The target was a DUF4376 domain-containing protein from Paraburkholderia.

Target sequence: MTDYLNYTDVRNPVWADAGQRSIACLVKFAAFADYLPFTAMRDDPHAHGGEIFEACAAGTYGPVEQYVAPLLTPRDQYAAAIAQGIDVTCVATPALNATYGVSDADVSGISAEAQFVALYKAFTNGADTLPWPDADGQLHEFPDTETFMAFSKAAAQYASVCRQALAALQAGHPATFPSNVVML

Starting minibinder: MSLQERVEKVSAMRRELRAAKKQDPDLRPSSEDIDELIDQHLDDEDDEEDREFFKKMLEAYFQ

Modelled complex:
């Protein structure tokens, strides 16, 4: 009576989660001409869903393939690399040690200060030192322009190599994202 | 160990501290807490100079 969604066959069962509570498969429902994608759950709210789950798990339609976690896209990998920032360690000035942001806005701000330093041999604040926020908003005092310029170079290089890795992956070439560990 | 290896270990330990501070913004690790973190990362590399380096670098993060 409730069997207008009767199924006649199930193919390609694959665990759809690491906990083995769901199975993705192709189901041939009697009412439909083609196999349809279907996710059957252990505690499926529909009777036919629970029946499909139990039959798949029992091996009725062959072995259930192992769960495979979705791969990150190249753009997802790039976003993660930028979001982690750079981990700066400066032996001479340990007060600088922190994670610094390298978003487009961060690099733009760093680059603007670096351009001013290159032109005027001084910080924009007119002082001998420059406070700069880390990725968590905490200020760190850069002790001189030379140290800030080294930081600026490292931040720009990291962001640039991340962009190159993204472009290579999108073109179908192997690439790895750079280490975010920076020594000043 | 090399300076590069030291810096890489500092980065790893600092990453753990940063994650803990995000979960508890009032976190102020004691000198002993930092010693324990270093022990977890250097149990098989008990060089006093390396430990002094790590202690200095990690304590500066919270100064």
């Amino acid at each position: 009576m409730t069997d207008y969604l009767n199924y006649t066959d199930v193919r390609n069962p694959v665990w759809a989660d690491a906990g083995q509570r769901s199975i993705a498969c192709l189901v041939k429902f009697a009412a439909f001409a083609d196999y349809l994608p279907f996710t059957a759950m252990r505690d499926d709210p529909h009777a036919h869903g629970g029946e499909i789950f139990e039959a798949c798990a029992a091996g009725t339609y062959g072995p259930v393939e192992q769960y495979v976690a979705p791969l990150l896209t190249p753009r997802d990998q790039y976003a993660a690399a930028i979001a982690q920032g750079i981990d700066v360690t400066c032996v001479a000035t340990p007060a600088l040690n922190a994670t610094y942001g390298v978003s487009d806005a961060d690099v733009s701000g760093i680059s603007a200060e670096a351009q001013f330093v290159a032109l005027y041999k001084a910080f924009t604040n007119g002082a001998d030192t420059l406070p700069w926020p880390d990725a968590d908003g905490q200020l760190h005092e850069f002790p001189d322009t030379e140290t800030f310029m080294a930081f600026s170079k490292a931040a720009a290089q990291y962001a640039s190599v991340c962009r190159q890795a993204l472009a290579a992956l999108q073109a179908g070439h192997p690439a790895t994202f750079p280490s975010n560990v920076v020594m000043l | 160990m090399s300076l590069q290896e030291r810096v890489e270990k500092v980065s790893a330990m600092r990453r753990e501290l940063r994650a803990a501070k995000k979960q508890d913004p009032d976190l102020r690790p004691s000198s002993e807490d930092i010693d324990e973190l270093i022990d977890q990362h250097l149990d098989d590399e008990d060089d006093e100079e390396d430990r002094e380096f790590f202690k200095k670098m990690l304590e500066a993060y919270f100064q």

Nothing here was measured: all structures and binding outcomes are computed predictions.

## Candidate 1

The binder's first helix received Glu8→Ala, Ser11→Gly and Arg18→His. Glu8 had grazed target Val181, Ser11 had touched that valine and hydrogen-bonded to target Asp87, and Arg18 had lain against target Thr99, salt-bridged to Asp136.

Predicted affinity was far lower, so the starting design remained the incumbent. No reliable complex emerged, perhaps because two polar contacts were removed and glycine loosened the helix.

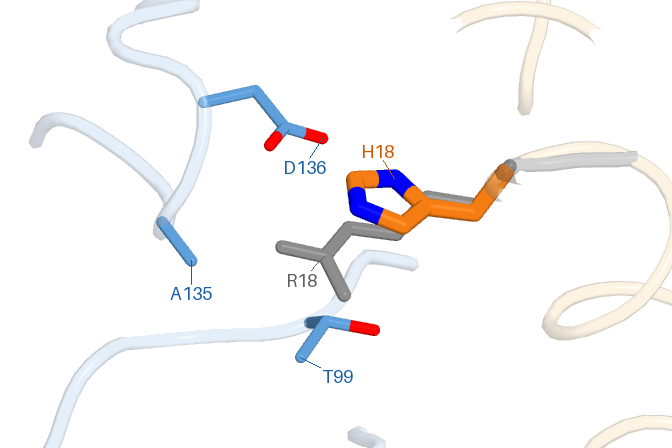
Arg18→His is overlaid on the earlier pose near Thr99 and Asp136, with the old side chain gray, the new one orange and target residues blue. Only one of the repeated predictions is pictured each time, with dashes for its possible hydrogen bonds; the text counts only contacts that most of the models share.

## Candidate 2

Val10→Ala, Arg15→Gln and Phe53→Trp altered, respectively, a marginal contact with target Thr89, a salt bridge to Asp87 and packing against Val91.

The set was predicted to be tolerated but offered no gain, and the incumbent stayed. Gln15 hydrogen-bonded to target Asp87 and Thr99, possibly compensating for the salt bridge. Ala10 made no steady contact, Trp53 only brushed the target, and binder Arg14 lost its packing against target Ala98.

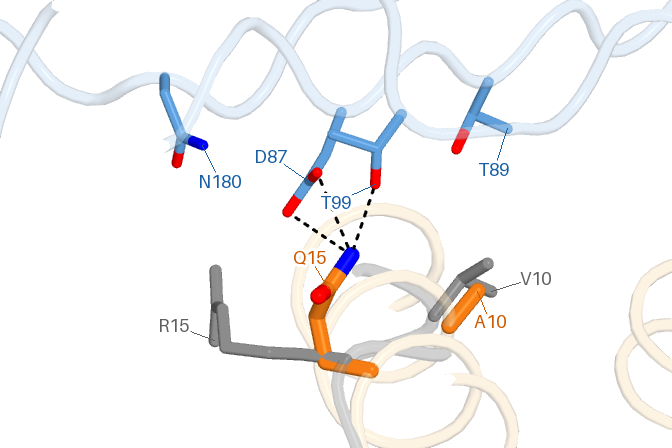
Arg15→Gln and Val10→Ala appear with target Asp87, Thr89 and Thr99.

## Candidate 3

Ser11→Arg replaced the serine facing target Asp87 and Val181, while Glu59→Leu changed a third-helix residue with no regular target partner.

This candidate was expected to be a much weaker binder and was dropped. It could not be placed reliably; arginine may have been too bulky for the serine's space.

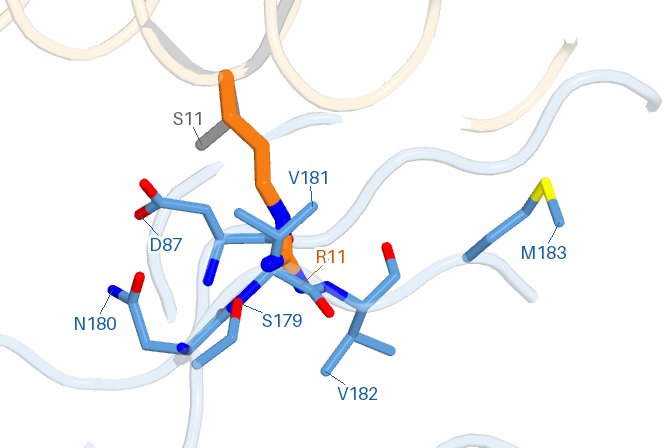
Ser11→Arg is overlaid on the earlier pose near target Asp87 and Val181.

## Candidate 4

The edits were Arg14→Lys, Arg18→Gln and Tyr61→Met. Arg14 had hydrogen-bonded to target Thr89 and the Val88 backbone while resting against Asn97 and Ala98. Arg18 had paired with target Asp136, and Tyr61 had touched target Ala98.

Together they were predicted to be severely damaging and were discarded. The binding geometry was uncertain, but lysine cannot reproduce arginine's spread of hydrogen bonds, and glutamine lacks its charge; either could have mattered.

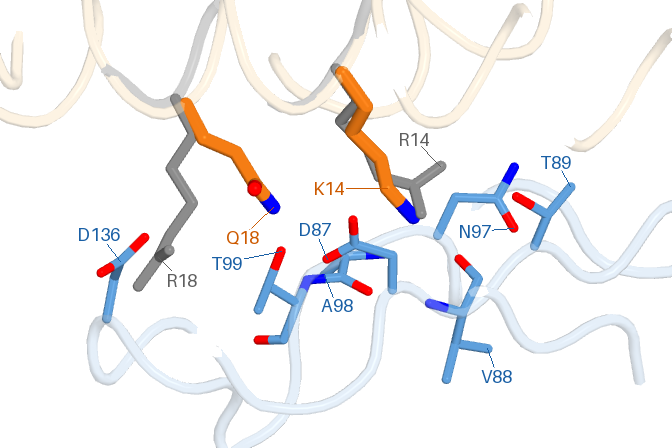
Arg14→Lys and Arg18→Gln are overlaid on the earlier pose near target Val88, Thr89 and Asp136.

## Candidate 5

Ser30→Thr changed a loop residue without steady target contact, and Met57→Gln changed a third-helix residue packed against target Val91 and Pro94.

Predicted affinity was higher, and this became the incumbent. Gln57 still touched target Pro94 and added hydrogen bonds to Asn97 and the Val91 backbone, while binder Lys56 also settled against Pro94. Glutamine's amide probably suited the exposed polar groups of this target loop. Thr30 remained unengaged, though its contribution was not tested separately.

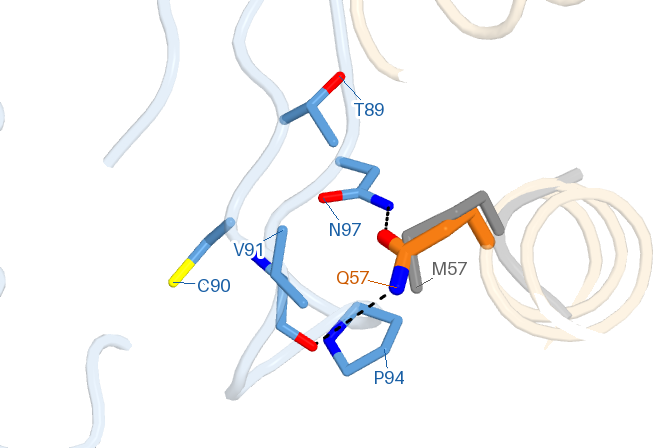
Met57→Gln appears with target Val91, Pro94 and Asn97.

## Candidate 6

Val7→Asn, Arg14→Tyr and Arg15→Asn came next. Val7 had packed against target Thr89 and Met183, Arg14 had hydrogen-bonded to the strand bearing Thr89, and Arg15 had paired with target Asp87.

The incumbent held, as predicted affinity was far lower. No dependable pose was found; plausibly, losing a nonpolar contact and both arginines left too little to anchor the helix.

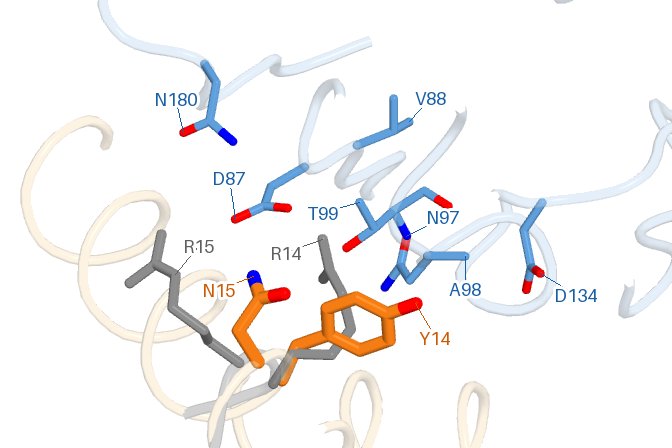
Arg14→Tyr and Arg15→Asn are overlaid on the earlier pose near target Asp87, Val88 and Ala98.

## Candidate 7

Leu3→Lys and Arg15→Lys replaced the binder's partners for target Met183 and Asp87, respectively.

A much weaker binder was expected, and neither edit was kept. Yet Lys3 still touched target Met183, and Lys15 retained the salt bridge and hydrogen-bonded to target Asn180. Binder Gln57 lost a backbone hydrogen bond to target Asn97, but the contacts did not explain so large a decline.

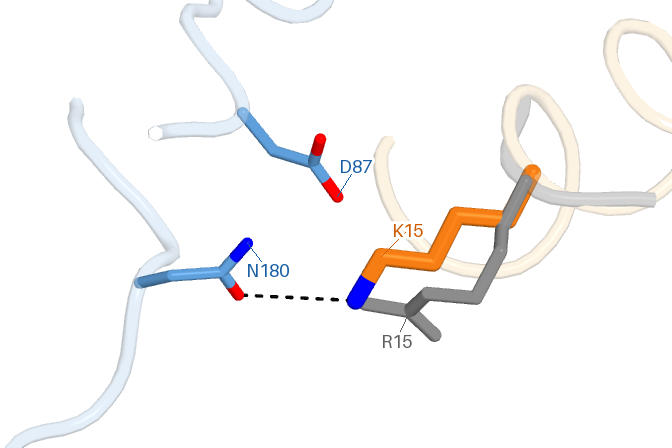
Arg15→Lys appears with target Asp87 and Asn180.

## Candidate 8

Ser11→Thr and Arg14→Ile changed two residues that had hydrogen-bonded to the target strand from Asp87 to Thr89.

The pair was predicted to be highly damaging and was set aside. No trustworthy pose resulted. Isoleucine's side chain cannot hydrogen-bond, and threonine's extra methyl may have crowded the strand.

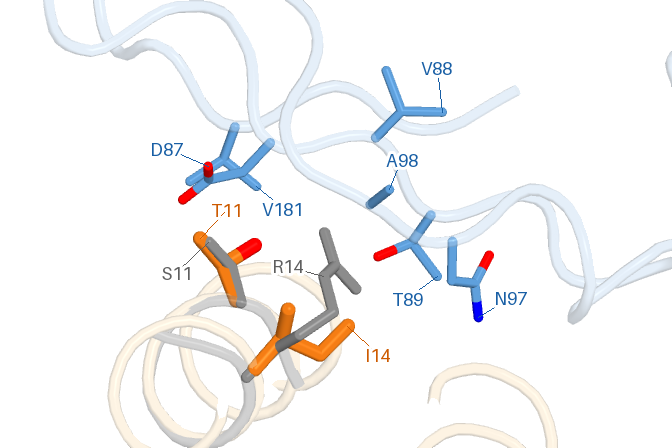
Arg14→Ile and Ser11→Thr are overlaid on the earlier pose near target Asp87, Val88 and Thr89.

## Candidate 9

Ser11→Asp altered the hydrogen-bond partner of target Asp87, and Ala60→Leu enlarged a side chain resting on target Pro94.

With predicted affinity much lower, the incumbent stood. The complex was poorly defined, possibly because the two aspartates repelled each other or because leucine lacked room.

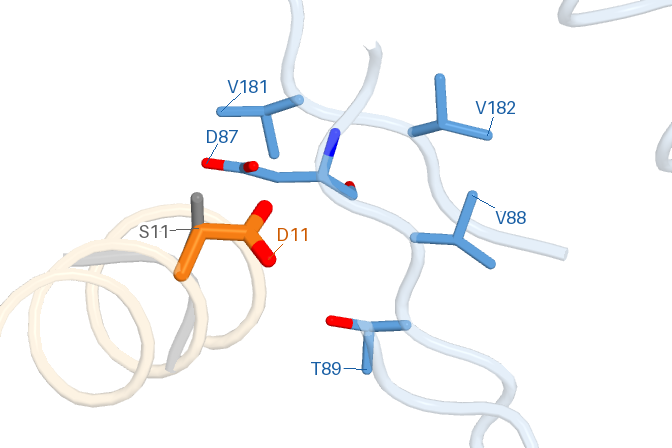
Ser11→Asp is overlaid on the earlier pose near target Asp87 and Val181.

## Candidate 10

Val7→Leu and Glu8→Leu changed neighbours on the first helix. Val7 had sat against target Thr89 and Met183, whereas Glu8 had only skimmed target Val181.

The result was expected to be a far weaker binder and was not retained. Its contacts could not be established, although position 7 may have required valine's compact shape as well as its nonpolar character.

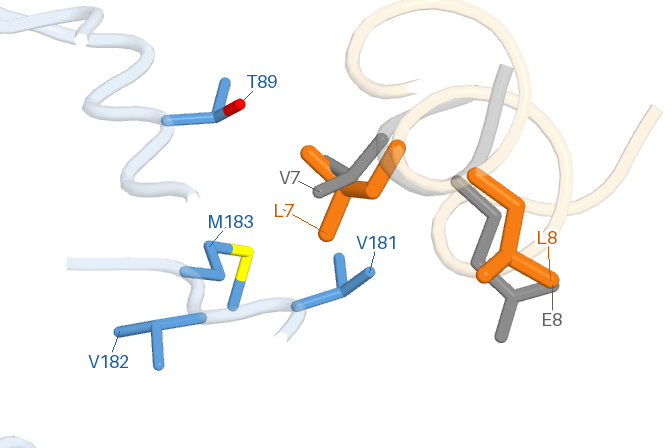
Val7→Leu and Glu8→Leu appear with target Thr89, Val181 and Met183.

## Candidate 11

Arg18→Gln and Gln57→Ile replaced the salt-bridge partner of target Asp136 and the residue hydrogen-bonded to target Val91 and Asn97.

Predicted affinity fell far below the incumbent's, and both edits were dropped. No convincing pose remained, consistent with losing polar anchors on both contacting helices.

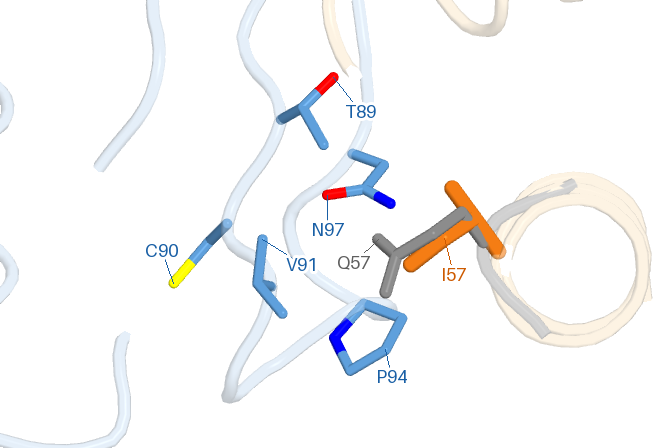
Gln57→Ile is overlaid on the earlier pose near target Val91, Pro94 and Asn97.

## Candidate 12

Glu8→Met changed the marginal contact with target Val181, and Gln57→Leu changed the partner of target Val91, Pro94 and Asn97.

These edits were predicted to be strongly damaging, leaving the incumbent in place. The binder's placement was unresolved. Leucine approximates glutamine's size without its amide, suggesting that filling this space was insufficient, though Met8 may have contributed.

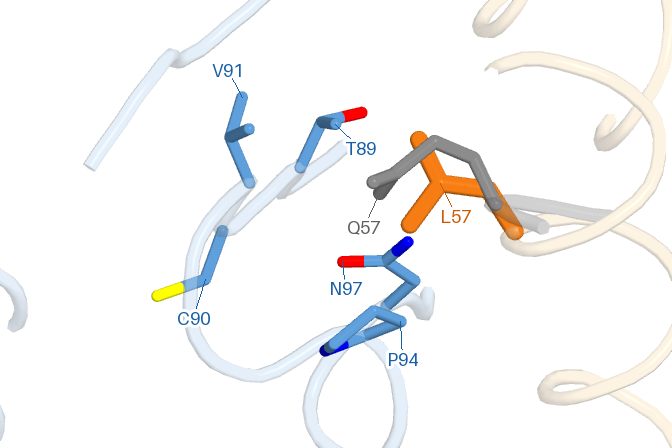
Gln57→Leu is overlaid on the earlier pose near target Val91, Pro94 and Asn97.

## Candidate 13

Glu8→Val accompanied Arg18→Lys. The glutamate had brushed target Val181, and the arginine had engaged target Thr99 and Asp136.

Predicted affinity was lower, so the incumbent stayed. Val8 remained peripheral, Lys18 scarcely reached its partners and formed no salt bridge, and binder Arg14 lost its packing against target Ala98. Position 18 apparently needed arginine's reach as well as its charge.

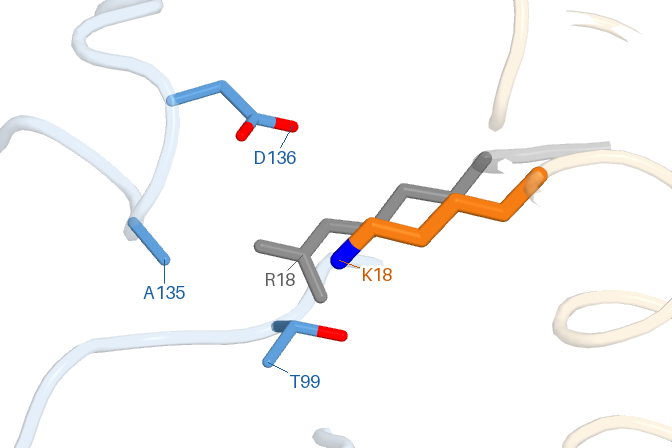
Arg18→Lys appears with target Thr99, Ala135 and Asp136.

## Candidate 14

Lys21→Arg, Lys22→Arg and Tyr61→Pro were combined. In the incumbent, Lys21 had no steady partner, Lys22 grazed target Asp136, and Tyr61 lightly touched target Asn97 and Asp136.

The combination was predicted to be advantageous and became the incumbent. Arg22 formed a salt bridge with target Asp136, Pro61 packed against target Pro94 and Asn97, and Arg21 just reached target Gln138. Binder Arg14 gained a hydrogen bond to the target's Ala98 backbone, while Gln57 lost its packing against target Pro94. Arginine's length and proline's compact ring may both have helped, with proline disrupting little so near the helix end.

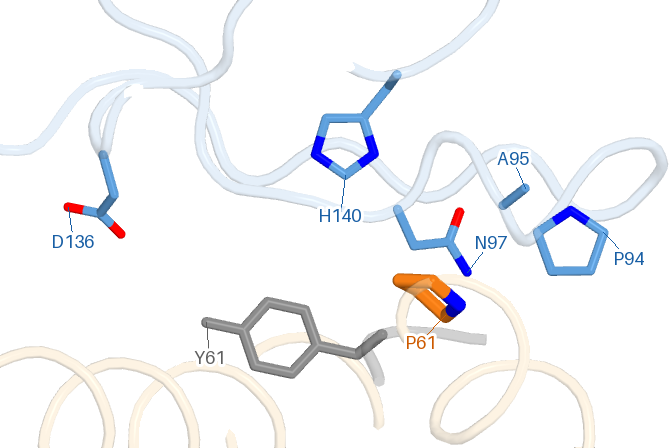
Tyr61→Pro appears with target Pro94, Asn97 and Asp136.

## Candidate 15

Glu16→Val in the first helix and Leu27→Phe in a loop changed binder residues with no persistent target contact.

This candidate was expected to be a stronger binder and took over as incumbent. Neither new residue engaged the target, although binder Gln57 regained its packing against target Pro94. An adjustment within the binder was possible, but the contacts gave no direct explanation.

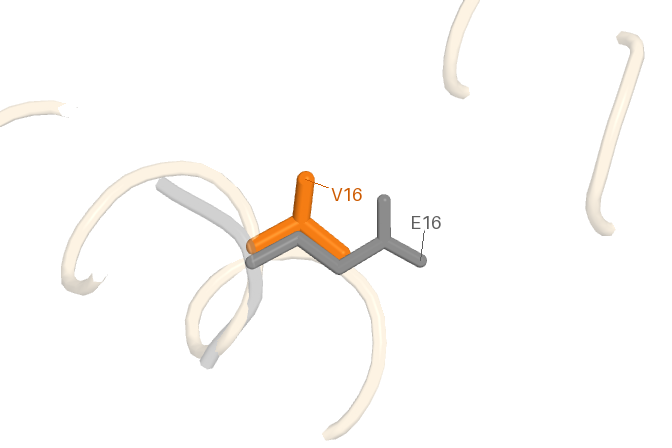
Glu16→Val is shown with no target residue near enough to draw.

## Candidate 16

The edits were Arg21→Leu, Gln57→Trp and Pro61→Tyr. Arg21 had grazed target Gln138, Gln57 had hydrogen-bonded to target Val91 and Asn97, and Pro61 had rested on target Pro94 and Asn97.

Much lower predicted affinity left the incumbent unchanged. No reliable arrangement emerged. Since earlier designs had accommodated Tyr61, the bulky tryptophan was a likelier cause.

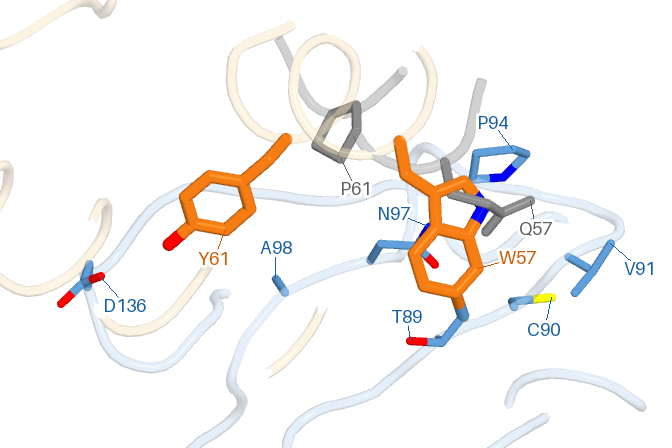
Gln57→Trp and Pro61→Tyr appear with target Val91, Pro94 and Asn97.

## Candidate 17

Arg15→Tyr and Arg18→Glu replaced the arginines salt-bridged to target Asp87 and Asp136; Arg15 had also hydrogen-bonded to target Asn180.

The pair was predicted to be very damaging and was rejected. The pose was indeterminate, plausibly because both salt bridges were removed and glutamate brought a like charge toward target Asp136.

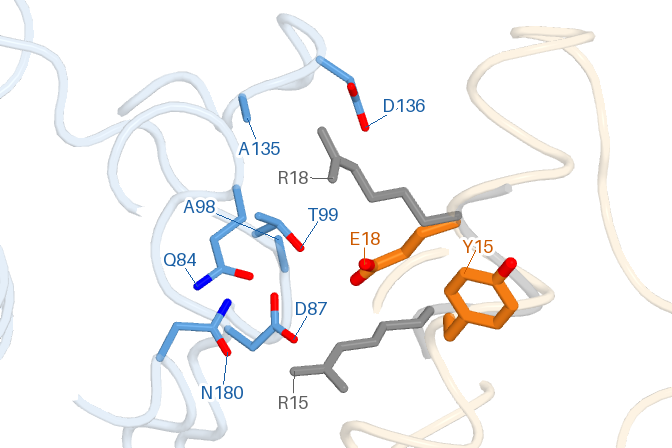
Arg15→Tyr and Arg18→Glu are overlaid on the earlier pose near target Asp87, Asp136 and Asn180.

## What the predictions favored

Candidate 15 was best overall, carrying Glu16→Val, Lys21→Arg, Lys22→Arg, Leu27→Phe, Ser30→Thr, Met57→Gln and Tyr61→Pro. Its interface was modelled with confidence, and its predicted affinity was far higher than the starting design's.

Final sequence: MSLQERVEKVSAMRRVLRAARRQDPDFRPTSEDIDELIDQHLDDEDDEEDREFFKKQLEAPFQ

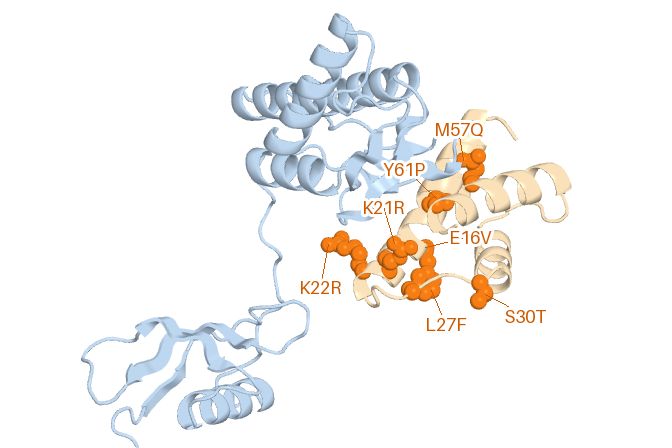
The final complex shows the target in pale blue and the binder in pale orange, with side chains changed from the start as orange spheres.

On the binder's first helix, the predictions favored nonpolar Leu3 and Val7 against target Met183, a small hydrogen-bonding Ser11 beside target Asp87, and Arg14 reaching the target backbone. They also favored arginines opposite the target's aspartates: Arg15 at Asp87, and Arg18 and Arg22 at Asp136. Glutamine was tolerated at position 15 in one combination.

On the third helix, they favored Gln57 hydrogen-bonding to target Val91 and Asn97, with Phe53 against Val91 and with Lys56 and the compact Ala60 and Pro61 around target Pro94.

Because edits always came in groups, individual preferences remained inferences. Within that limit, the predictions argued against replacing Val7, Ser11 or Arg14, shortening Arg18 or removing its positive charge, and exchanging Gln57 for a hydrophobic side chain.